Engineer: The target is a YciI family protein from Gammaproteobacteria: MATFLVVLSRDTDVSDDMITAHRAFLADLRAEKRLGLAGPFKDVRGGAYILEAETLSMAQEEAARDPLISEGIAQATVHEWAAHA

The starting binder is an antibody Fv: VH: QVQLVQSGAEVKKPGASVKVSCKASGYIYKYSFMHWVRQAPGQRLEWMGWIIPWFGTTRYSQKFQDRVTITRDTSTTTAYMELSSLRSEDTAVYYCALPYFTRGGTLIHIWGQGTMVTVSS VL: DIVMTQSPDSLAVSLGERATINCKSSQSLLNKQLQIESLAWYQQKPGQPPNLLIYWASKRASGVPDRFSGSGSGTDFTLTISSLQAEDVAVYYCHQTGSLPKTFGGGTKVEIK

Backbone model:
């Protein structure tokens, strides 16, 4: 398992219903114990979440399953993160 | 697994409206996006829009946005696509489709059987 | 709108031989950040709805036989049926999902020679 930072960005506003679909995707990851900290940015559109996956390719595929991404509403980048306390 | 069952074939005159139903026989994941797609005879498939049935939230193709309305009835697990101001070029089979990713990460597509709408002058 | 162009329009192939279908998009379908090609392939038999074969250009959908494979990137994509079977007679469509409106190719009819 490695740690990945997923950064979400969008050019336009998303409806509350679309945000709820995104949070349901995150809740599934949380239930599988693969989600770390997650939340929106306070200063710009978008947000970030921490994802546990075996490889960068698997993390990228997981991010692509987010309904905001698969429906073309938002964009994501995925970074393997050597984070330390 | 969910099955999608659509209403029967319709014959319409130009200028009329048609309302096609799509009923889920089984559980729809609350936040799924249900798509509407049409196919004129011998022609390619054409995306019309989607609805999130749980919320009623929609997005339409710009081509159809002035004539299409997609709705749902939460009490019956049924979605509807209404196309107004029908023209002969609207003659097509209309499909509802429900793509989603399984817990194993695999994409599944469920399609309704299709509804033939014939617009004849 | 992203225009999807398929070739050939029709293809006749002997049983057990390879069928190759090409699809070209007017814009790149690569999500550079996620390394995902937003390209799918569908099979449609007469009187039936489309059936998903391939997504993300090369991933087989559940239950799709190994003889179906997808390849390509950017704007050029290929569906290959390695050993054509009688039940593979159908029209095949490519489909892009990376940009709205979602658009389809014109289709390729595959027949037994």
């Amino acid at each position: 398992m490695a740690t990945f930072l997923v950064v979400l960005s969008r050019d336009t506003d998303v409806s509350d219903d679309m945000i709820t679909a995104h949070r349901a995707f995150l809740a599934d990851l949380r239930a599988e114990k693969r989600l770390g900290l997650a939340g929106p940015f306070k200063d710009v559109r978008g947000g970030a979440y921490i994802l546990e996956a075996e490889t960068l390719s698997m993390a990228q595929e997981e991010a692509a399953r987010d309904p905001l991404i698969s429906e073309g509403i938002a964009q994501a980048t995925v970074h393997e993160w050597a984070a330390h306390a | 697994q969910v099955q999608l069952v659509q209403s029967g074939a319709e014959v319409k005159k130009p200028g009329a409206s048609v309302k096609v139903s799509c009923k889920a026989s089984g559980y729809i994941y609350k936040y799924s996006f249900m798509h509407w797609v049409r196919q004129a005879p011998g022609q390619r498939l054409e995306w019309m829009g989607w609805i999130i049935p749980w919320f009623g939230t929609t997005r339409y193709s710009q081509k159809f946005q002035d004539r299409v309305t997609i709705t749902r009835d939460t009490s019956t697990t049924t979605a509807y696509m209404e196309l107004s101001s029908l023209r002969s070029e609207d003659t097509a089979v209309y499909y509802c489709a429900l793509p989603y990713f399984t817990r194993g990460g695999t994409l599944i597509h469920i399609w309704g059987q299709g509804t033939m709408v014939t617009v004849s002058s | 709108d992203i225009v999807m162009t398929q070739s050939p329009d029709s293809l006749a192939v002997s049983l057990g031989e390879r069928a190759t279908i090409n699809c070209k998009s007017s814009q790149s379908l690569l999500n550079k950040q996620l390394q995902i090609e937003s390209l799918a392939w569908y099979q449609q038999k007469p009187g039936q709805p489309p059936n998903l074969l391939i997504y993300w250009a090369s991933k087989r959908a559940s239950g799709v036989p190994d003889r179906f494979s997808g390849s390509g990137s950017g704007t050029d994509f290929t569906l290959t049926i390695s050993s054509l079977q009688a039940e593979d007679v159908a029209v095949y469509y490519c489909h892009q999902t990376g940009s709205l409106p979602k658009t389809f190719g014109g289709g390729t009819k595959v027949e037994i020679k």

Where do they meet?

Analyst: Mostly on the target's helices. The heavy chain (HC) covers Asp17 to Ala24 and reaches Arg65, Pro67 and Glu71. The light chain (LC) lies against Gln60 to Arg65 and forms salt bridges with Glu61 and Glu71. Numbering runs sequentially along each chain. All structures and binding outcomes here are computed, not measured.

Engineer: Take that design as the template. What about HC lysine 30 to leucine, HC tyrosine 31 to lysine, LC glutamine 33 to asparagine and LC glycine 98 to alanine?

Analyst: The mutant comes out ahead in the prediction and becomes the template. HC Tyr31 lay against the target's Thr20, Ala21 and Ala24; lysine keeps Ala21 and forms a salt bridge with Asp28. HC Leu30 newly grazes Ala21 and Ala24. LC Asn33 retains a backbone hydrogen bond with Gln60 but loses Thr77, and LC 98 still makes no lasting contact. The charge pair plausibly helps, though no edit is isolated.

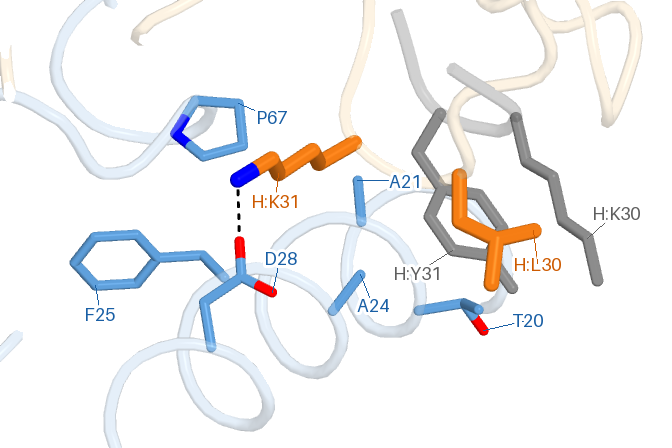
HC tyrosine 31 to lysine and lysine 30 to leucine, old side chains gray and new ones orange, with target Ala21, Ala24 and Asp28 in blue. Throughout, dashed lines are the polar contacts of just the one model drawn; some don't hold up in repeat predictions, and the text doesn't count them.

Engineer: How about HC phenylalanine 33 to tyrosine, HC phenylalanine 55 to arginine, LC leucine 34 to phenylalanine and LC tryptophan 56 to phenylalanine?

Analyst: The predicted effect is strongly negative, and no reliable pose emerges. In the template, HC Phe33 rests on the target's Pro67, Glu71 and Ile73, and HC Phe55 on Asp17 and Thr20. LC Leu34 fits against Gln60, Ala63, Ala64 and Ala76, while LC Trp56 covers Glu61, Ala64 and Arg65. Any of these edits could disturb that packing.

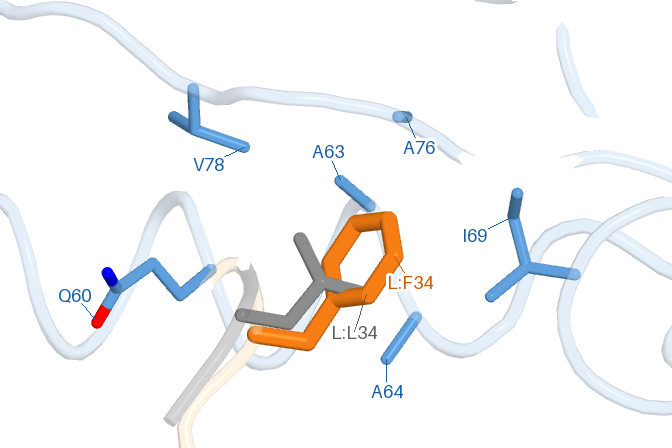
LC leucine 34 to phenylalanine, near target Gln60, Ala63, Ala64 and Ala76.

Engineer: And HC phenylalanine 33 to glutamate alone?

Analyst: That is expected to reduce affinity sharply, leaving the pose uncertain. The likely problem is that a negative charge replaces a ring lying on the target's nonpolar Pro67 and Ile73, right beside the acidic Glu71.

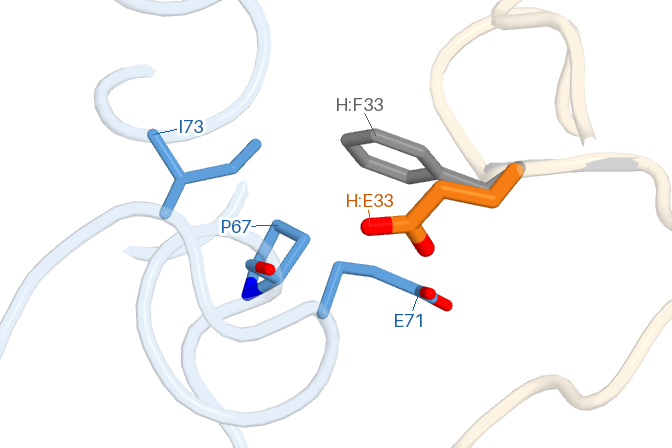
HC phenylalanine 33 to glutamate, laid onto the template's pose by target Pro67, Glu71 and Ile73.

Engineer: What happens with HC phenylalanine 33 to tyrosine, HC phenylalanine 101 to asparagine, LC leucine 34 to proline and LC isoleucine 36 to valine?

Analyst: This mutant comes out far behind in the prediction, without a dependable pose. Beyond changing HC Phe33, it removes the HC ring against the target's Arg65 and shortens the LC side chain against Glu61. Proline could also distort the LC loop, but the blame cannot be divided.

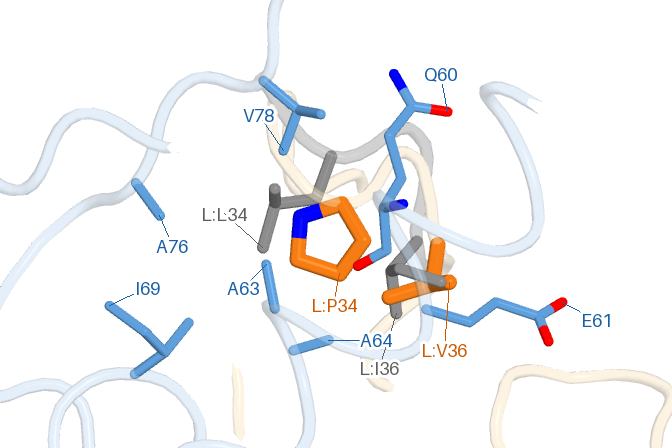
LC leucine 34 to proline and isoleucine 36 to valine, laid onto the template's pose near target Gln60, Glu61 and Ala64.

Engineer: Consider HC leucine 30 to tyrosine, phenylalanine 33 to tyrosine, threonine 57 to histidine and phenylalanine 101 to aspartate.

Analyst: The set is predicted to diminish binding greatly, and its placement is unresolved. It replaces HC Thr57, which hydrogen-bonds to the target's Asp17, along with the ring against Arg65. HC Tyr33 recurs in these setbacks, so its hydroxyl may fit poorly, but it has always come with other edits.

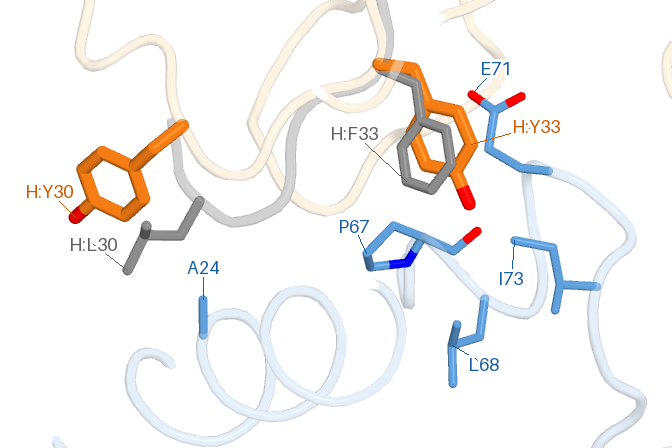
HC phenylalanine 33 to tyrosine and leucine 30 to tyrosine, laid onto the template's pose near target Ala24, Pro67 and Glu71.

Engineer: What of HC phenylalanine 33 to valine, tryptophan 50 to leucine, arginine 59 to valine and glycine 105 to alanine?

Analyst: The predicted effect is heavily negative, with no trustworthy pose. HC Phe33, Trp50 and, lightly, Arg59 all touch the target's Ile73, so shrinking them together may leave a gap. HC Gly105 has a backbone hydrogen bond with Arg65, which an added methyl could upset.

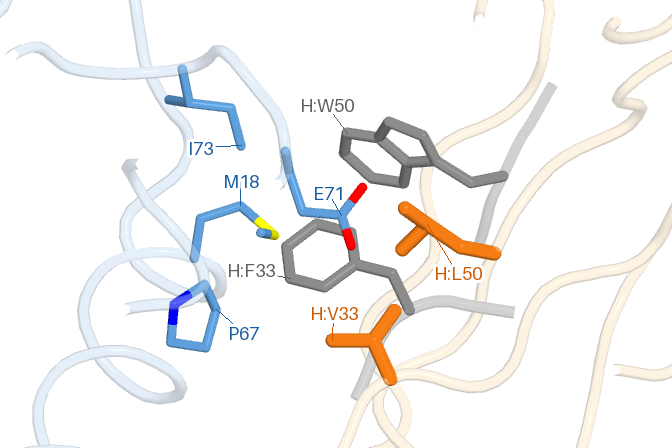
HC phenylalanine 33 to valine and tryptophan 50 to leucine, near target Met18, Pro67, Glu71 and Ile73.

Engineer: And HC glycine 56 to serine?

Analyst: It is expected to enhance affinity, and the template takes it on. Glycine had no lasting contact, whereas serine brushes the target's Asp17. HC Ile52 now also packs against Asp17, although LC Gln35 loses Gln60. The small polar side chain may settle the HC loop around the aspartate.

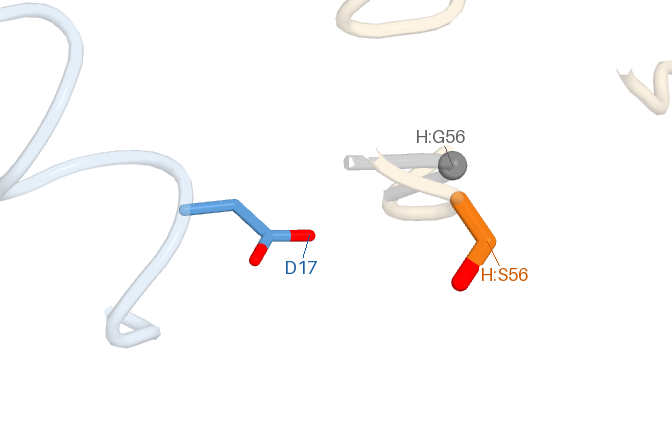
HC glycine 56 to serine, beside target Asp17.

Engineer: How do HC tyrosine 29 to lysine, HC serine 56 to histidine, HC glycine 105 to alanine and LC leucine 34 to tryptophan fare?

Analyst: They come out behind in the prediction, and the antibody binds in a different pose. LC Trp34 leaves the leucine's site for the target's Ala24, Ala27 and Asp28, hydrogen-bonding to the last. HC 56 loses Asp17, HC 105 loses Arg65, and HC 29 stays out of steady contact. Tryptophan may be too bulky for the original site.

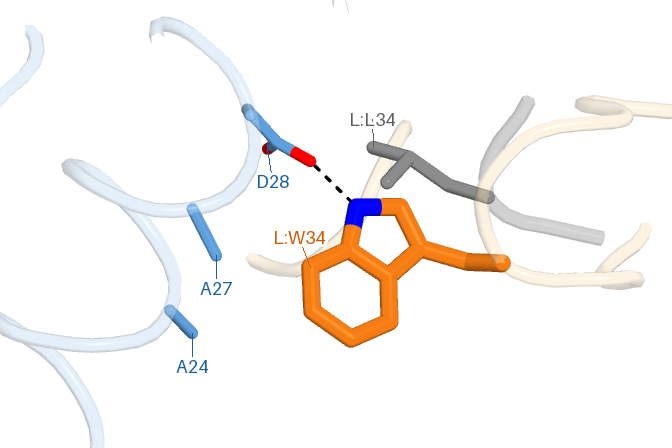
LC leucine 34 to tryptophan, with the template laid onto the mutant's pose by target Ala24, Ala27 and Asp28.

Engineer: What does HC tryptophan 54 to histidine do?

Analyst: The predicted effect is about neutral, so the template stands. Neither side chain steadily touches the target, which probably explains the tolerance.

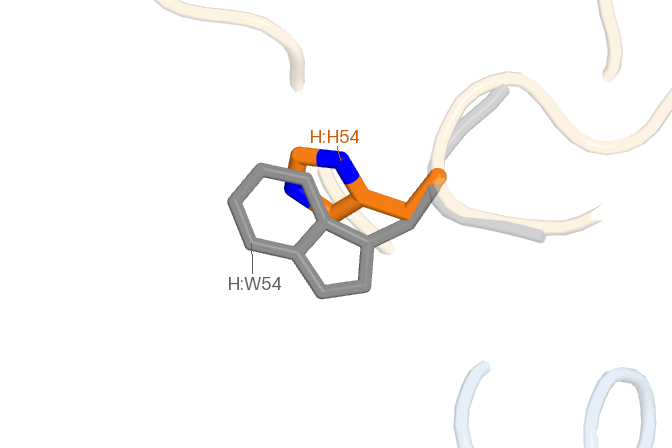
HC tryptophan 54 to histidine, with no target residue close enough to draw.

Engineer: And LC lysine 102 to arginine?

Analyst: This edit is predicted to diminish binding and is dropped. Arginine preserves the salt bridge with the target's Glu71 and even adds a hydrogen bond to the Ser70 backbone, so the contacts do not explain the loss.

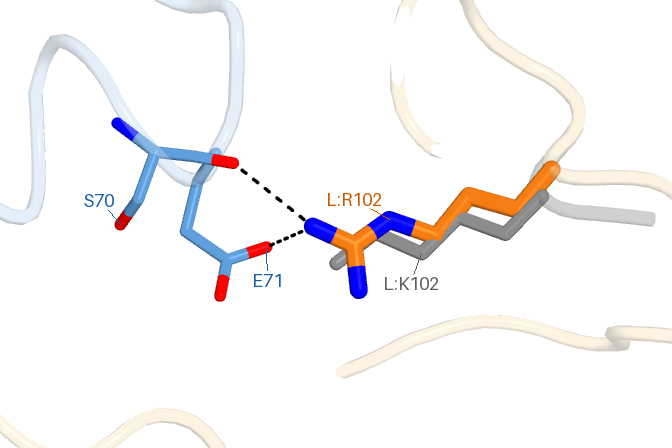
LC lysine 102 to arginine, beside target Ser70 and Glu71.

Engineer: Take LC leucine 34 to tryptophan, lysine 59 to arginine, threonine 97 to isoleucine and leucine 100 to alanine.

Analyst: Together they are expected to reduce affinity severely, and no convincing pose forms. Bulk at LC 34 is again a suspect, but so is altering LC Lys59, the salt-bridge partner of the target's Glu61. LC Thr97 only skims Ser70, and LC Leu100 has no stable contact.

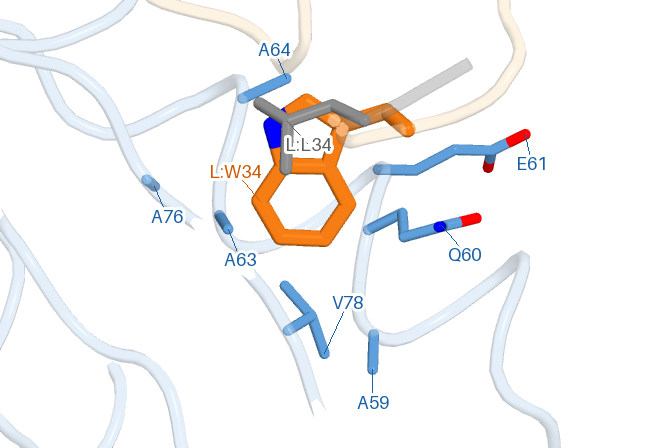
LC leucine 34 to tryptophan, laid onto the template's pose near target Gln60, Ala63, Ala64 and Ala76.

Engineer: What about HC isoleucine 52 to leucine, HC proline 99 to isoleucine, HC phenylalanine 101 to tyrosine and LC leucine 29 to valine?

Analyst: This mutant is predicted to boost binding and becomes the template. HC Leu52 keeps the target's Asp17 and Met18, HC Tyr101 keeps Arg65, and the other edited positions remain without steady contact. Their neighbors shift, however: HC Phe33 trades Ile73 for Met18, and HC Trp50 packs against Glu71 and takes over hydrogen bonding to it from HC His35. That rearrangement may explain the gain, which no single edit can claim.

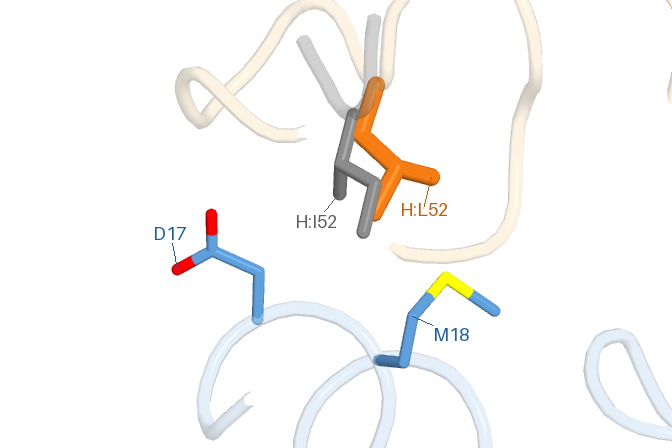
HC isoleucine 52 to leucine, beside target Asp17 and Met18.

Engineer: On this template, how does HC phenylalanine 33 to valine do alone?

Analyst: It comes out behind in the prediction. Valine keeps the target's Glu71 but loses Met18 and Pro67. HC Trp50 picks up Met18, while HC Lys31 loses Ala21. Being nonpolar seems insufficient without the ring's reach.

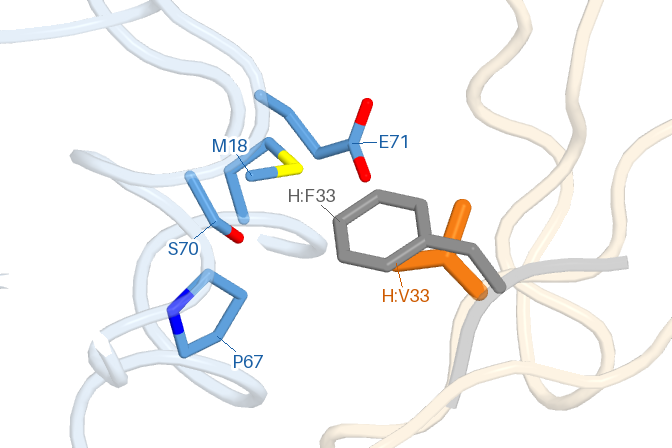
HC phenylalanine 33 to valine, near target Met18, Pro67 and Glu71.

Engineer: And HC phenylalanine 33 to proline?

Analyst: Here the predicted effect is negative by a wide margin. Proline likewise touches only the target's Glu71, and HC Lys31 slips from Ala21 and Phe25 to Ala24. Its constrained backbone may distort the loop on top of the lost packing.

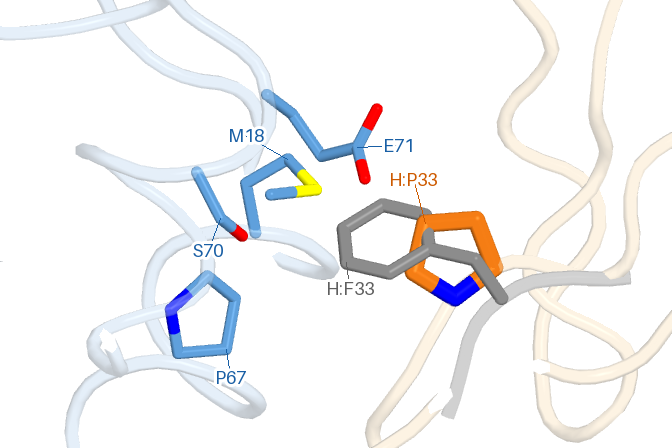
HC phenylalanine 33 to proline, near target Met18, Pro67 and Glu71.

Engineer: What follows from HC lysine 31 to histidine, leucine 52 to phenylalanine, threonine 57 to tyrosine and glycine 105 to glutamine?

Analyst: The mutant is expected to reduce affinity greatly. HC His31 packs more broadly but loses the salt bridge with the target's Asp28. HC Tyr57 gives up hydrogen bonds to Ser15 and Asp17, and HC Phe52 swaps Met18 for Ala21. HC Gln105 hydrogen-bonds to Glu62 and Arg65 in place of glycine's backbone bond. The new contacts apparently cannot repay those lost.

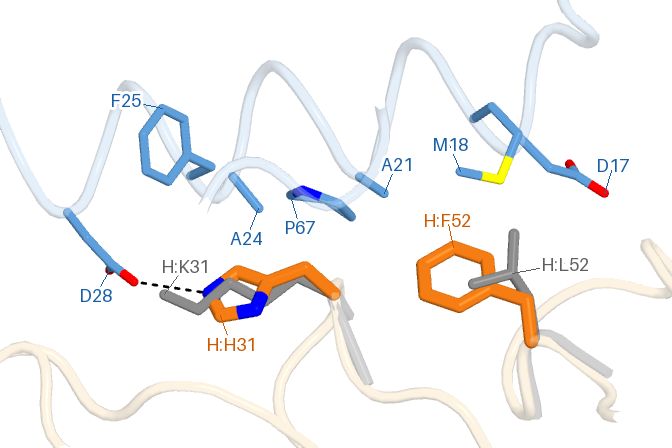
HC lysine 31 to histidine and leucine 52 to phenylalanine, near target Asp17, Met18, Ala21 and Asp28.

Engineer: Which design is best overall?

Analyst: The current template, which comes out far ahead of the start in the prediction and has a confidently modelled interface. It carries HC Leu30, Lys31, Leu52, Ser56, Ile99 and Tyr101, with LC Val29, Asn33 and Ala98: VH: QVQLVQSGAEVKKPGASVKVSCKASGYIYLKSFMHWVRQAPGQRLEWMGWILPWFSTTRYSQKFQDRVTITRDTSTTTAYMELSSLRSEDTAVYYCALIYYTRGGTLIHIWGQGTMVTVSS VL: DIVMTQSPDSLAVSLGERATINCKSSQSVLNKNLQIESLAWYQQKPGQPPNLLIYWASKRASGVPDRFSGSGSGTDFTLTISSLQAEDVAVYYCHQTASLPKTFGGGTKVEIK

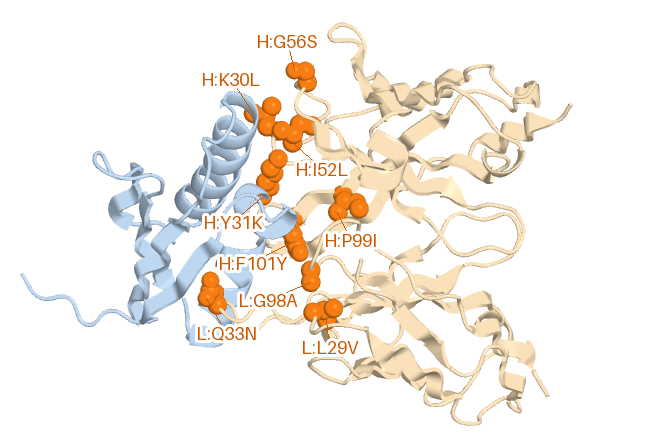
The final complex, target pale blue and binder pale orange, with side chains that differ from the start as orange spheres.

Engineer: So what does this target want from a binder?

Analyst: The predictions most clearly favor phenylalanine at HC 33, spanning the target's Met18, Pro67 and Glu71, with HC Trp50 alongside. They favor small polar residues, HC Ser56 and Thr57, at Asp17, backed by HC Leu52 and Phe55. In the best model, positive side chains meet the target's acids: HC Lys31 and Arg103 at Asp28, LC Lys59 at Glu61, and LC Lys102 at Glu71. The aromatic HC Tyr101 and LC Trp56 lie against Arg65, HC Gly105 bonds to it through the backbone, and LC Leu34 fits the alanine-rich patch.

The predictions disfavor acidic or small residues at HC 33, and arginine at LC 102. With less certainty, since those edits came in groups, they also argue against tyrosine at HC 33, replacing LC Leu34 or HC Gly105, and trading the polar contacts at Asp17 and Asp28 for bulk.